The target is a methylated-DNA--protein-cysteine methyltransferase from unclassified Candidatus Latescibacteria.

Target sequence: MVPLETPFGEISIQWHNGKLEAIKLSEFKPTGQFRLRQLSVSDKQLAGLIDALAAYLSGEAIRISVPLELFGYTNFQRDVWRVVSELPYGETRTYGWVAAQLGNPGAGRAVGRALAENPFPIVVPCHRIVRADGSLGGFSAGLKWKRALLQLEGIHLN

Starting minibinder sequence: SEELERLAEKVADEIERKVRESEEEITFEEAKEEILRRIKDKGDPLEPEGLAFRVAARLMRRLS

Computed backbone of the complex, before any changes:
Amino acid sequence: MVPLETPFGEISIQWHNGKLEAIKLSEFKPTGQFRLRQLSVSDKQLAGLIDALAAYLSGEAIRISVPLELFGYTNFQRDVWRVVSELPYGETRTYGWVAAQLGNPGAGRAVGRALAENPFPIVVPCHRIVRADGSLGGFSAGLKWKRALLQLEGIHLN
Amino acid sequence: SEELERLAEKVADEIERKVRESEEEITFEEAKEEILRRIKDKGDPLEPEGLAFRVAARLMRRLS
Repeated sequence: MVPLETPFGEISIQWHNGKLEAIKLSEFKPTGQFRLRQLSVSDKQLAGLIDALAAYLSGEAIRISVPLELFGYTNFQRDVWRVVSELPYGETRTYGWVAAQLGNPGAGRAVGRALAENPFPIVVPCHRIVRADGSLGGFSAGLKWKRALLQLEGIHLN
Repeated sequence: SEELERLAEKVADEIERKVRESEEEITFEEAKEEILRRIKDKGDPLEPEGLAFRVAARLMRRLS
């Protein structure tokens, strides 16, 4: 577990055998600082991920790509996360759109469950999936985080 | 708008200067609210809040 302090709250990174196992977002707290120089990380891929997360959280329009630990997840979860990973920075899609991409346009609720179980928030950008009526839907770390990530990307929701 | 963006960045530059001169820390929320206060009546009703958010996020990185 590697803690990353950010202006929006702490992010914990689980990294093992050169793969990302999980990212956990703490409660949204817009009172923090970037504390990057205090980290001592020898794994170069992990250091690159930390730099990418800091760049993203500072408003850079970047794509974060690292090896993911997918062992133990269903094919459906993996397929949902793969489709969502292709979404461009600054764009949203609906749960129904994801279901249609998977060849099952009626599966919106199942897509929602797979996204709620996403262990890689930000890296697999599930925050970019919203309801058809424009409301946020859900997010595992809470809607304050989801709204903040969308605002950071220049997406405005009512 | 380009003009609103320039104003927001100018405010961020002013905040950065004050923070460095005083050596006081500033939170993201404080930076965002000050930028927003300075720009909120200048553009499209929804644009200032999003812009203040992004400009403040960039400022926090510059101060790190």

All structures here are computed, and every gain or loss in binding is a prediction rather than a measurement.

Design 1 makes the replacements E29→M and A57→E in the starting binder, which serves as the first template. E29, in helix 2, lies against the target's P30 and shares a backbone hydrogen bond with it; A57, in helix 3, rests on the target's S58. Predicted affinity is far lower, and the template stays. No reliable binding pose emerges. A charged glutamate may not fit where alanine sat, though the methionine could also be responsible.

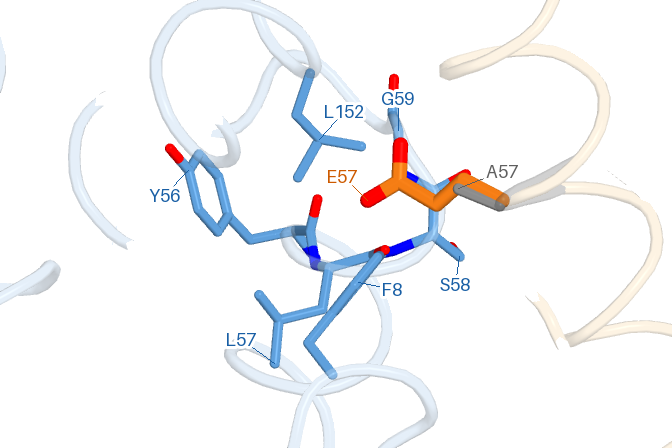
A57→E laid onto the template's pose near target F8, L57, S58 and L152, with the old side chain gray, the new one orange and target residues blue. These views use one predicted model apiece and draw its polar contacts as dashes; the text follows the consensus of the predictions, so the two can differ.

Design 2 combines E29→D with R61→Y. E29 meets the target's P30, and R61, in helix 3, lies against target F34 and S58. This design ranks better and becomes the template. D29 keeps the glutamate's contacts, while Y61 adds target L36 and A54 to those of the arginine. An aromatic ring plausibly suits this mostly nonpolar patch better than a charged chain, although the two replacements share the result.

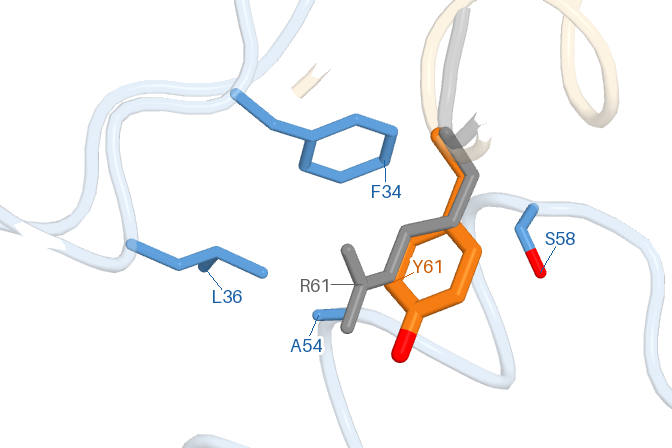
R61→Y with target F34, L36, A54 and S58.

Design 3 changes helix 3 with E49→Y and A57→M. E49 only grazes the target's Q151, and A57 sits on target S58. It scores far below the template and is dropped. The complex cannot be modelled with confidence. Both glutamate and methionine at 57 have now accompanied this result, which suggests too little room for a long side chain of either polarity.

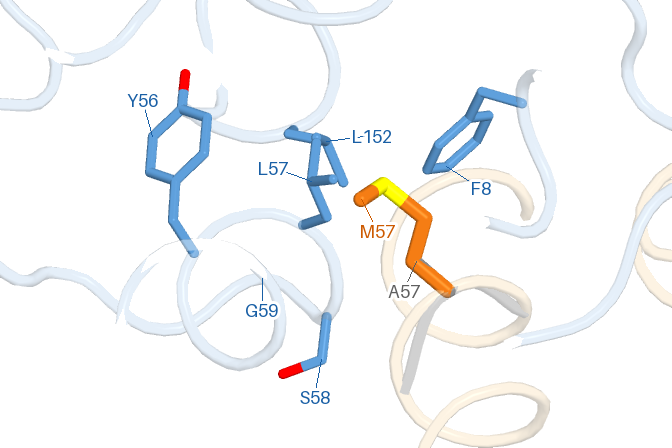
A57→M laid onto the template's pose near target F8, L57, S58 and L152.

Design 4 carries E23→G and T27→Y, both in the loop before helix 2. E23 has no lasting contact with the target, and T27 touches the target's T31. The result is expected to be a stronger binder and is adopted as the template. Y27 extends along target T31, G32 and Q33, and binder F28 gains a backbone hydrogen bond with G32. Binder D29 shifts its packing from target P30 to T31, and binder S64 picks up target L36. The ring may help seat the two loops together; G23 makes no steady contact but could help the binder's loop bend.

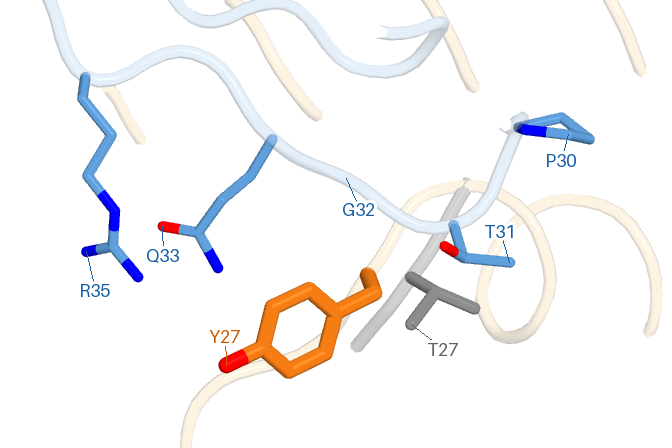
T27→Y alongside the target loop at P30, T31, G32, Q33 and R35.

Design 5 tries E25→D and D29→Q. E25, in the same binder loop, hydrogen-bonds to the target's Q33 and forms a salt bridge with its R35. D29 touches target T31 and bonds through its backbone to P30. The design ranks far worse and is set aside. D25 keeps the charge but loses both polar links, probably for lack of reach. Q29 retains the backbone bond and moves its packing to P30. Binder Y27 and F28 both lose target G32, and binder S64 loses target L36.

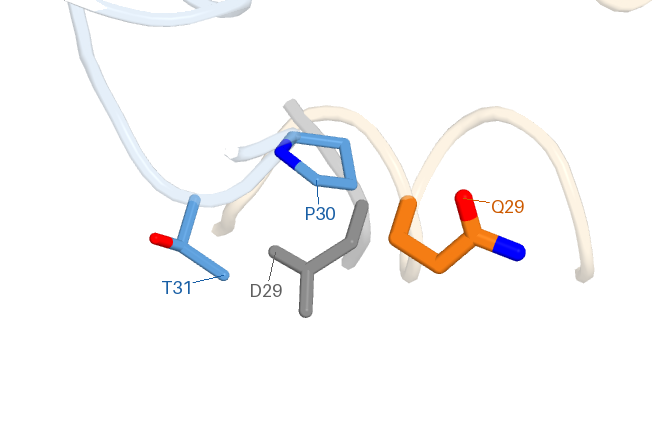
D29→Q with target P30 and T31.

Design 6 pairs Y27→S with D29→E. Y27 covers the target's T31, G32 and Q33, while D29 meets target P30 and T31. Predicted affinity is lower, so neither is kept. S27 reaches only T31, and E29 keeps the backbone bond but packs against P30. Reduced coverage of the target loop may contribute, but the effect of the longer acid cannot be separated from it.

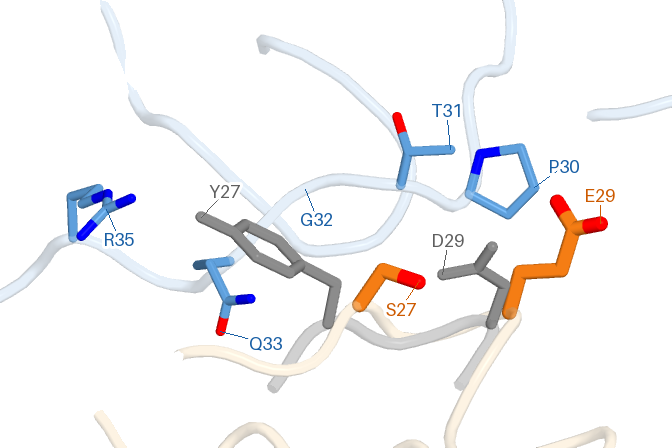
Y27→S and D29→E with target P30, T31, G32 and Q33.

Design 7 introduces F28→M and A57→E. F28, in helix 2, nestles against the target's P7, F8 and P30 and shares a backbone bond with G32; A57 contacts target S58. The variant is expected to be a far weaker binder and is discarded. Its placement on the target is uncertain. Since every lengthening of A57 has gone this way, the glutamate is a likely cause, and little can be inferred about methionine at 28.

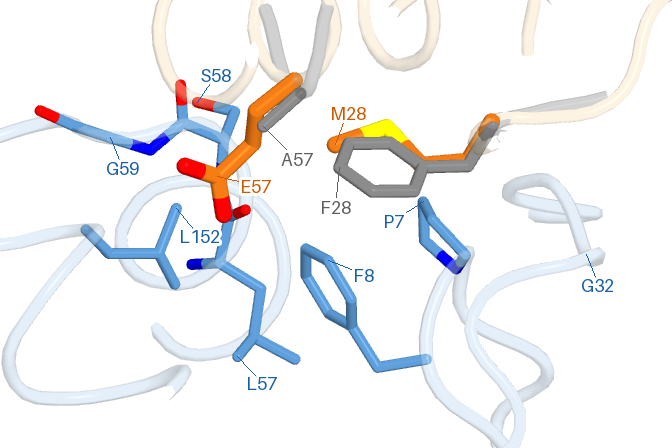
F28→M and A57→E laid onto the template's pose near target P7, F8, G32 and S58.

In design 8 the replacements are Y27→F and E49→Q. Y27 spans the target's T31 to Q33, and E49 brushes target Q151. It scores far below the template, which stands. F27 touches the same residues as tyrosine, and Q49 has no steady contact. These small contact changes do not explain so large a drop. The lost hydroxyl or the lost charge could matter, and both replacements of E49 have appeared in much poorer designs.

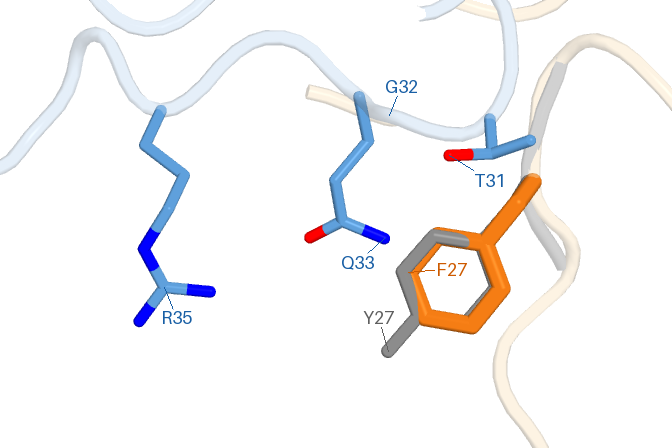
Y27→F with target T31, G32, Q33 and R35.

Design 9 alters helix 3 with F53→L and Y61→S. F53 lies among the target's F8, A148, Q151 and L152, and Y61 covers target F34, L36, A54 and S58. Predicted affinity is far lower, and both are rejected. No trustworthy pose is found. Removing both rings likely strips away much of the helix's nonpolar packing, though their separate shares are unknown.

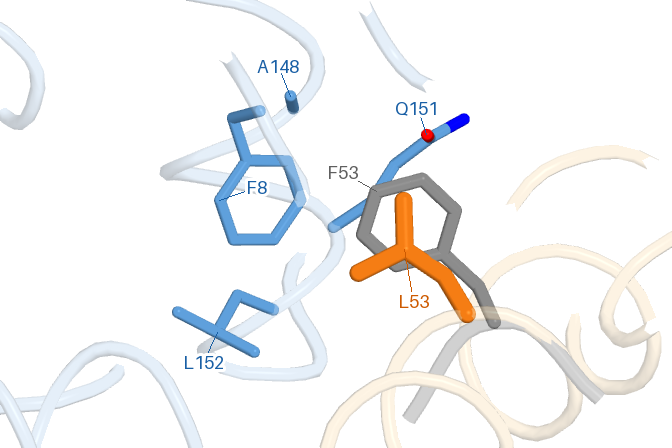
F53→L with target F8, A148, Q151 and L152.

Design 10 combines E25→W and F53→V. E25 makes polar links to the target's Q33 and R35, and F53 occupies the site by target F8 and L152. This ranks far worse, leaving the template unchanged. W25 leans on Q33 without either polar link. V53 still touches F8 and Q151 but falls short of A148 and L152, suggesting that this site needs a larger side chain. Binder Y27 and F28 also lose target G32, and a new contact from binder E47 to target H156 does not compensate.

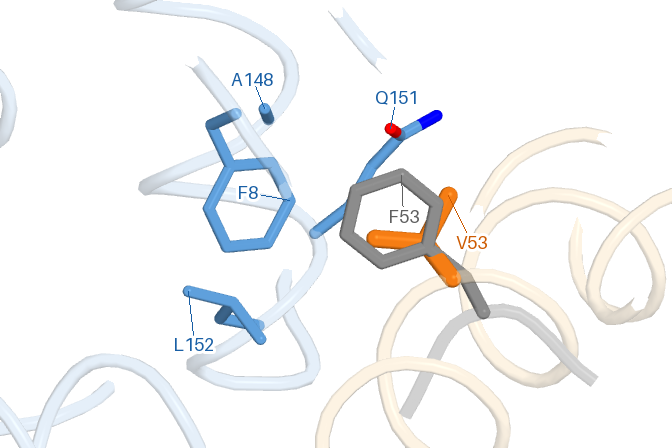
F53→V with target F8, A148, Q151 and L152.

Design 11 makes E25→I and Y27→S, at residues that engage the target's Q33 and R35 and its T31 to Q33, respectively. It is expected to be a weaker binder and is not retained. I25 hardly reaches Q33 and cannot pair with R35, while S27 touches only T31. Binder F28 loses its backbone bond to target G32, so a looser fit between the loops is a reasonable explanation.

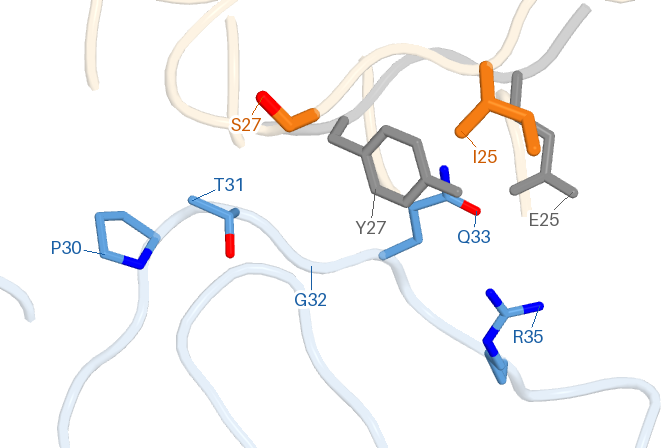
E25→I and Y27→S with target T31, G32, Q33 and R35.

Design 12 has Y27→N and M60→I. Y27 runs along the target's T31 to Q33; M60, in helix 3, touches target P7, Q33 and F34. The design scores far below the template and is dropped. N27 retains only T31 and I60 only P7. The salt bridge from binder E25 and the G32 bond from binder F28 also disappear. Branched isoleucine may lack the reach and flexibility that let methionine span this site, with the loop change possibly adding to the loss.

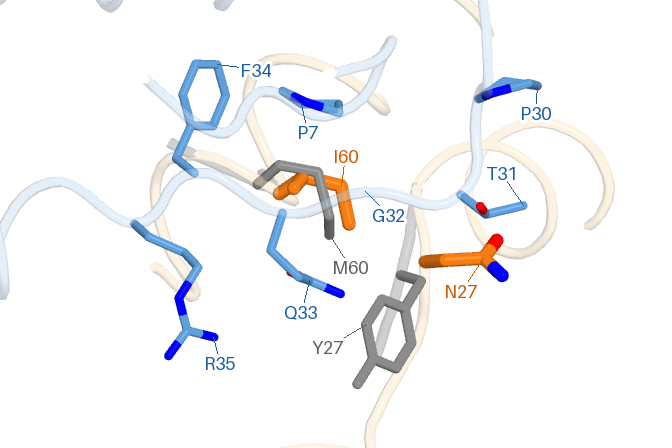
Y27→N and M60→I with target P7, T31, G32, Q33 and F34.

Design 13 brings in E5→R in helix 1 and K32→Y in helix 2. Neither original residue contacts the target steadily. Predicted affinity is higher, and this design becomes the template. R5 and Y32 also stay clear of the target, so their contacts offer no explanation. An indirect effect on the binder's own fold is possible.

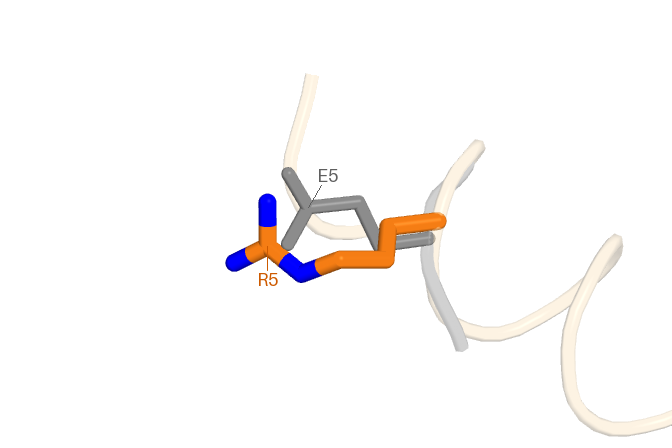
E5→R, with no target residue near enough to be drawn.

Design 14 tries Y27→P and S64→A. Y27 lies on the target's T31 to Q33. S64, at the binder's C-terminus, touches target F34 and L36 and makes a backbone hydrogen bond to R37. It ranks about the same, and the template is kept. A64 preserves serine's contacts, so the hydroxyl appears dispensable. P27 touches only T31, and binder I26 loses its backbone bond to target Q33, while binder E25, D29 and R54 gain packing on target Q33, P30 and G154, respectively. Proline's rigidity, these gains or the alanine may offset the missing ring.

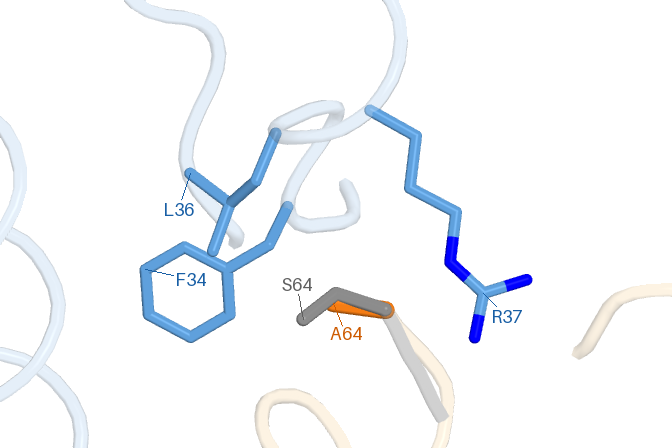
S64→A with target F34, L36 and R37.

Design 15 changes the binder loop with E25→S and I26→H. E25 links to the target's Q33 and R35, and I26 forms a backbone hydrogen bond to Q33. The variant ranks worse and is set aside. S25 and H26 each merely skim Q33. Losing the hydrogen bonds and salt bridge probably accounts for this, consistent with the other replacements of E25.

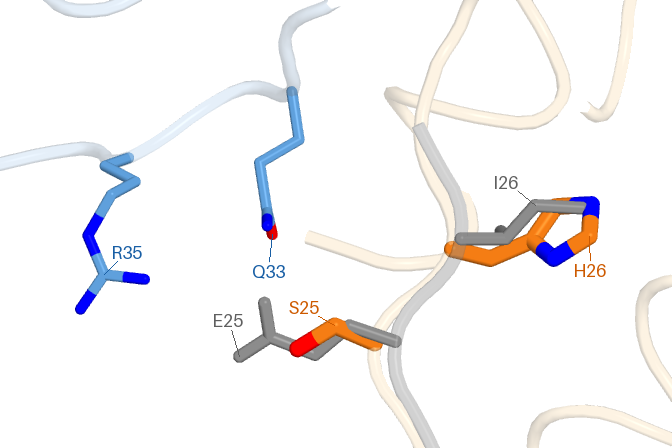
E25→S and I26→H with target Q33 and R35.

Design 16 pairs Y27→H with F28→L. Y27 covers the target's T31 to Q33, and F28 packs against target P7, F8 and P30 while bonding to G32. Predicted affinity is lower, and the template stands. H27 touches only T31. L28 keeps the same packing partners, but its backbone bond moves to P30. Binder E25 trades its hydrogen bond with target Q33 for simple packing, and binder M60 loses Q33. The smaller side chains may shift the loop into a less favorable position.

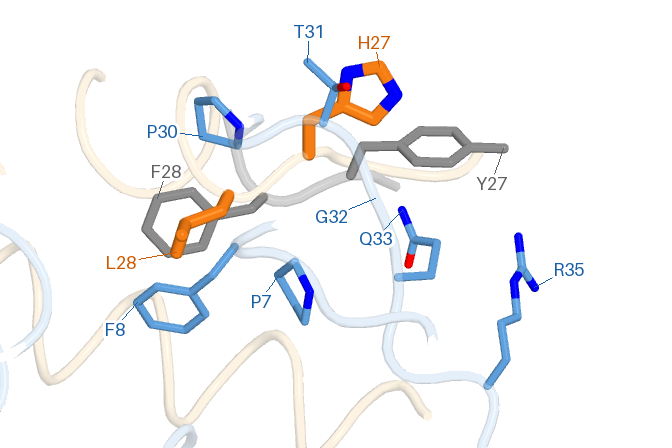
Y27→H and F28→L with target P7, F8, P30, T31, G32 and Q33.

The best overall is design 13, which carries E5→R, E23→G, T27→Y, E29→D, K32→Y and R61→Y. It ranks far better than the starting binder, and its interface is modelled with confidence.

Final sequence: SEELRRLAEKVADEIERKVRESGEEIYFDEAYEEILRRIKDKGDPLEPEGLAFRVAARLMYRLS

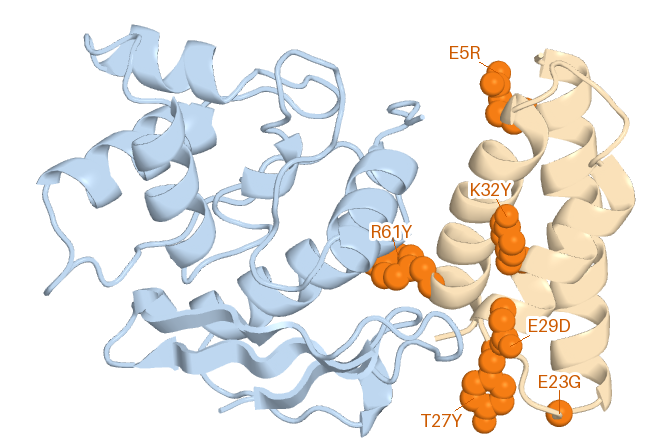
The whole final complex, with the target pale blue, the binder pale orange and side chains that differ from the start as orange spheres.

Against this target, the predictions favor large nonpolar side chains at binder positions 28, 53, 60 and 61. These are phenylalanine at 28 against target P7, F8 and P30, phenylalanine at 53 by target F8 and L152, methionine at 60 reaching target P7 and F34, and tyrosine at 61 over target F34, L36 and A54. Position 57, against target S58, is best kept small. Beside it, binder R58 in the final model hydrogen-bonds to S58 and forms a salt bridge with target E60.

Along the target's P30 to R35 loop, the predictions favor glutamate at binder position 25, long enough to reach Q33 and R35, together with backbone hydrogen bonds from I26, F28 and D29. Tyrosine is favored at 27, although a design with proline there and alanine at 64 holds level. The changes to avoid are lengthening A57, shrinking the nonpolar anchors, and replacing E25 or, less clearly explained, E49. Because every design makes two replacements, these preferences remain inferences about individual positions.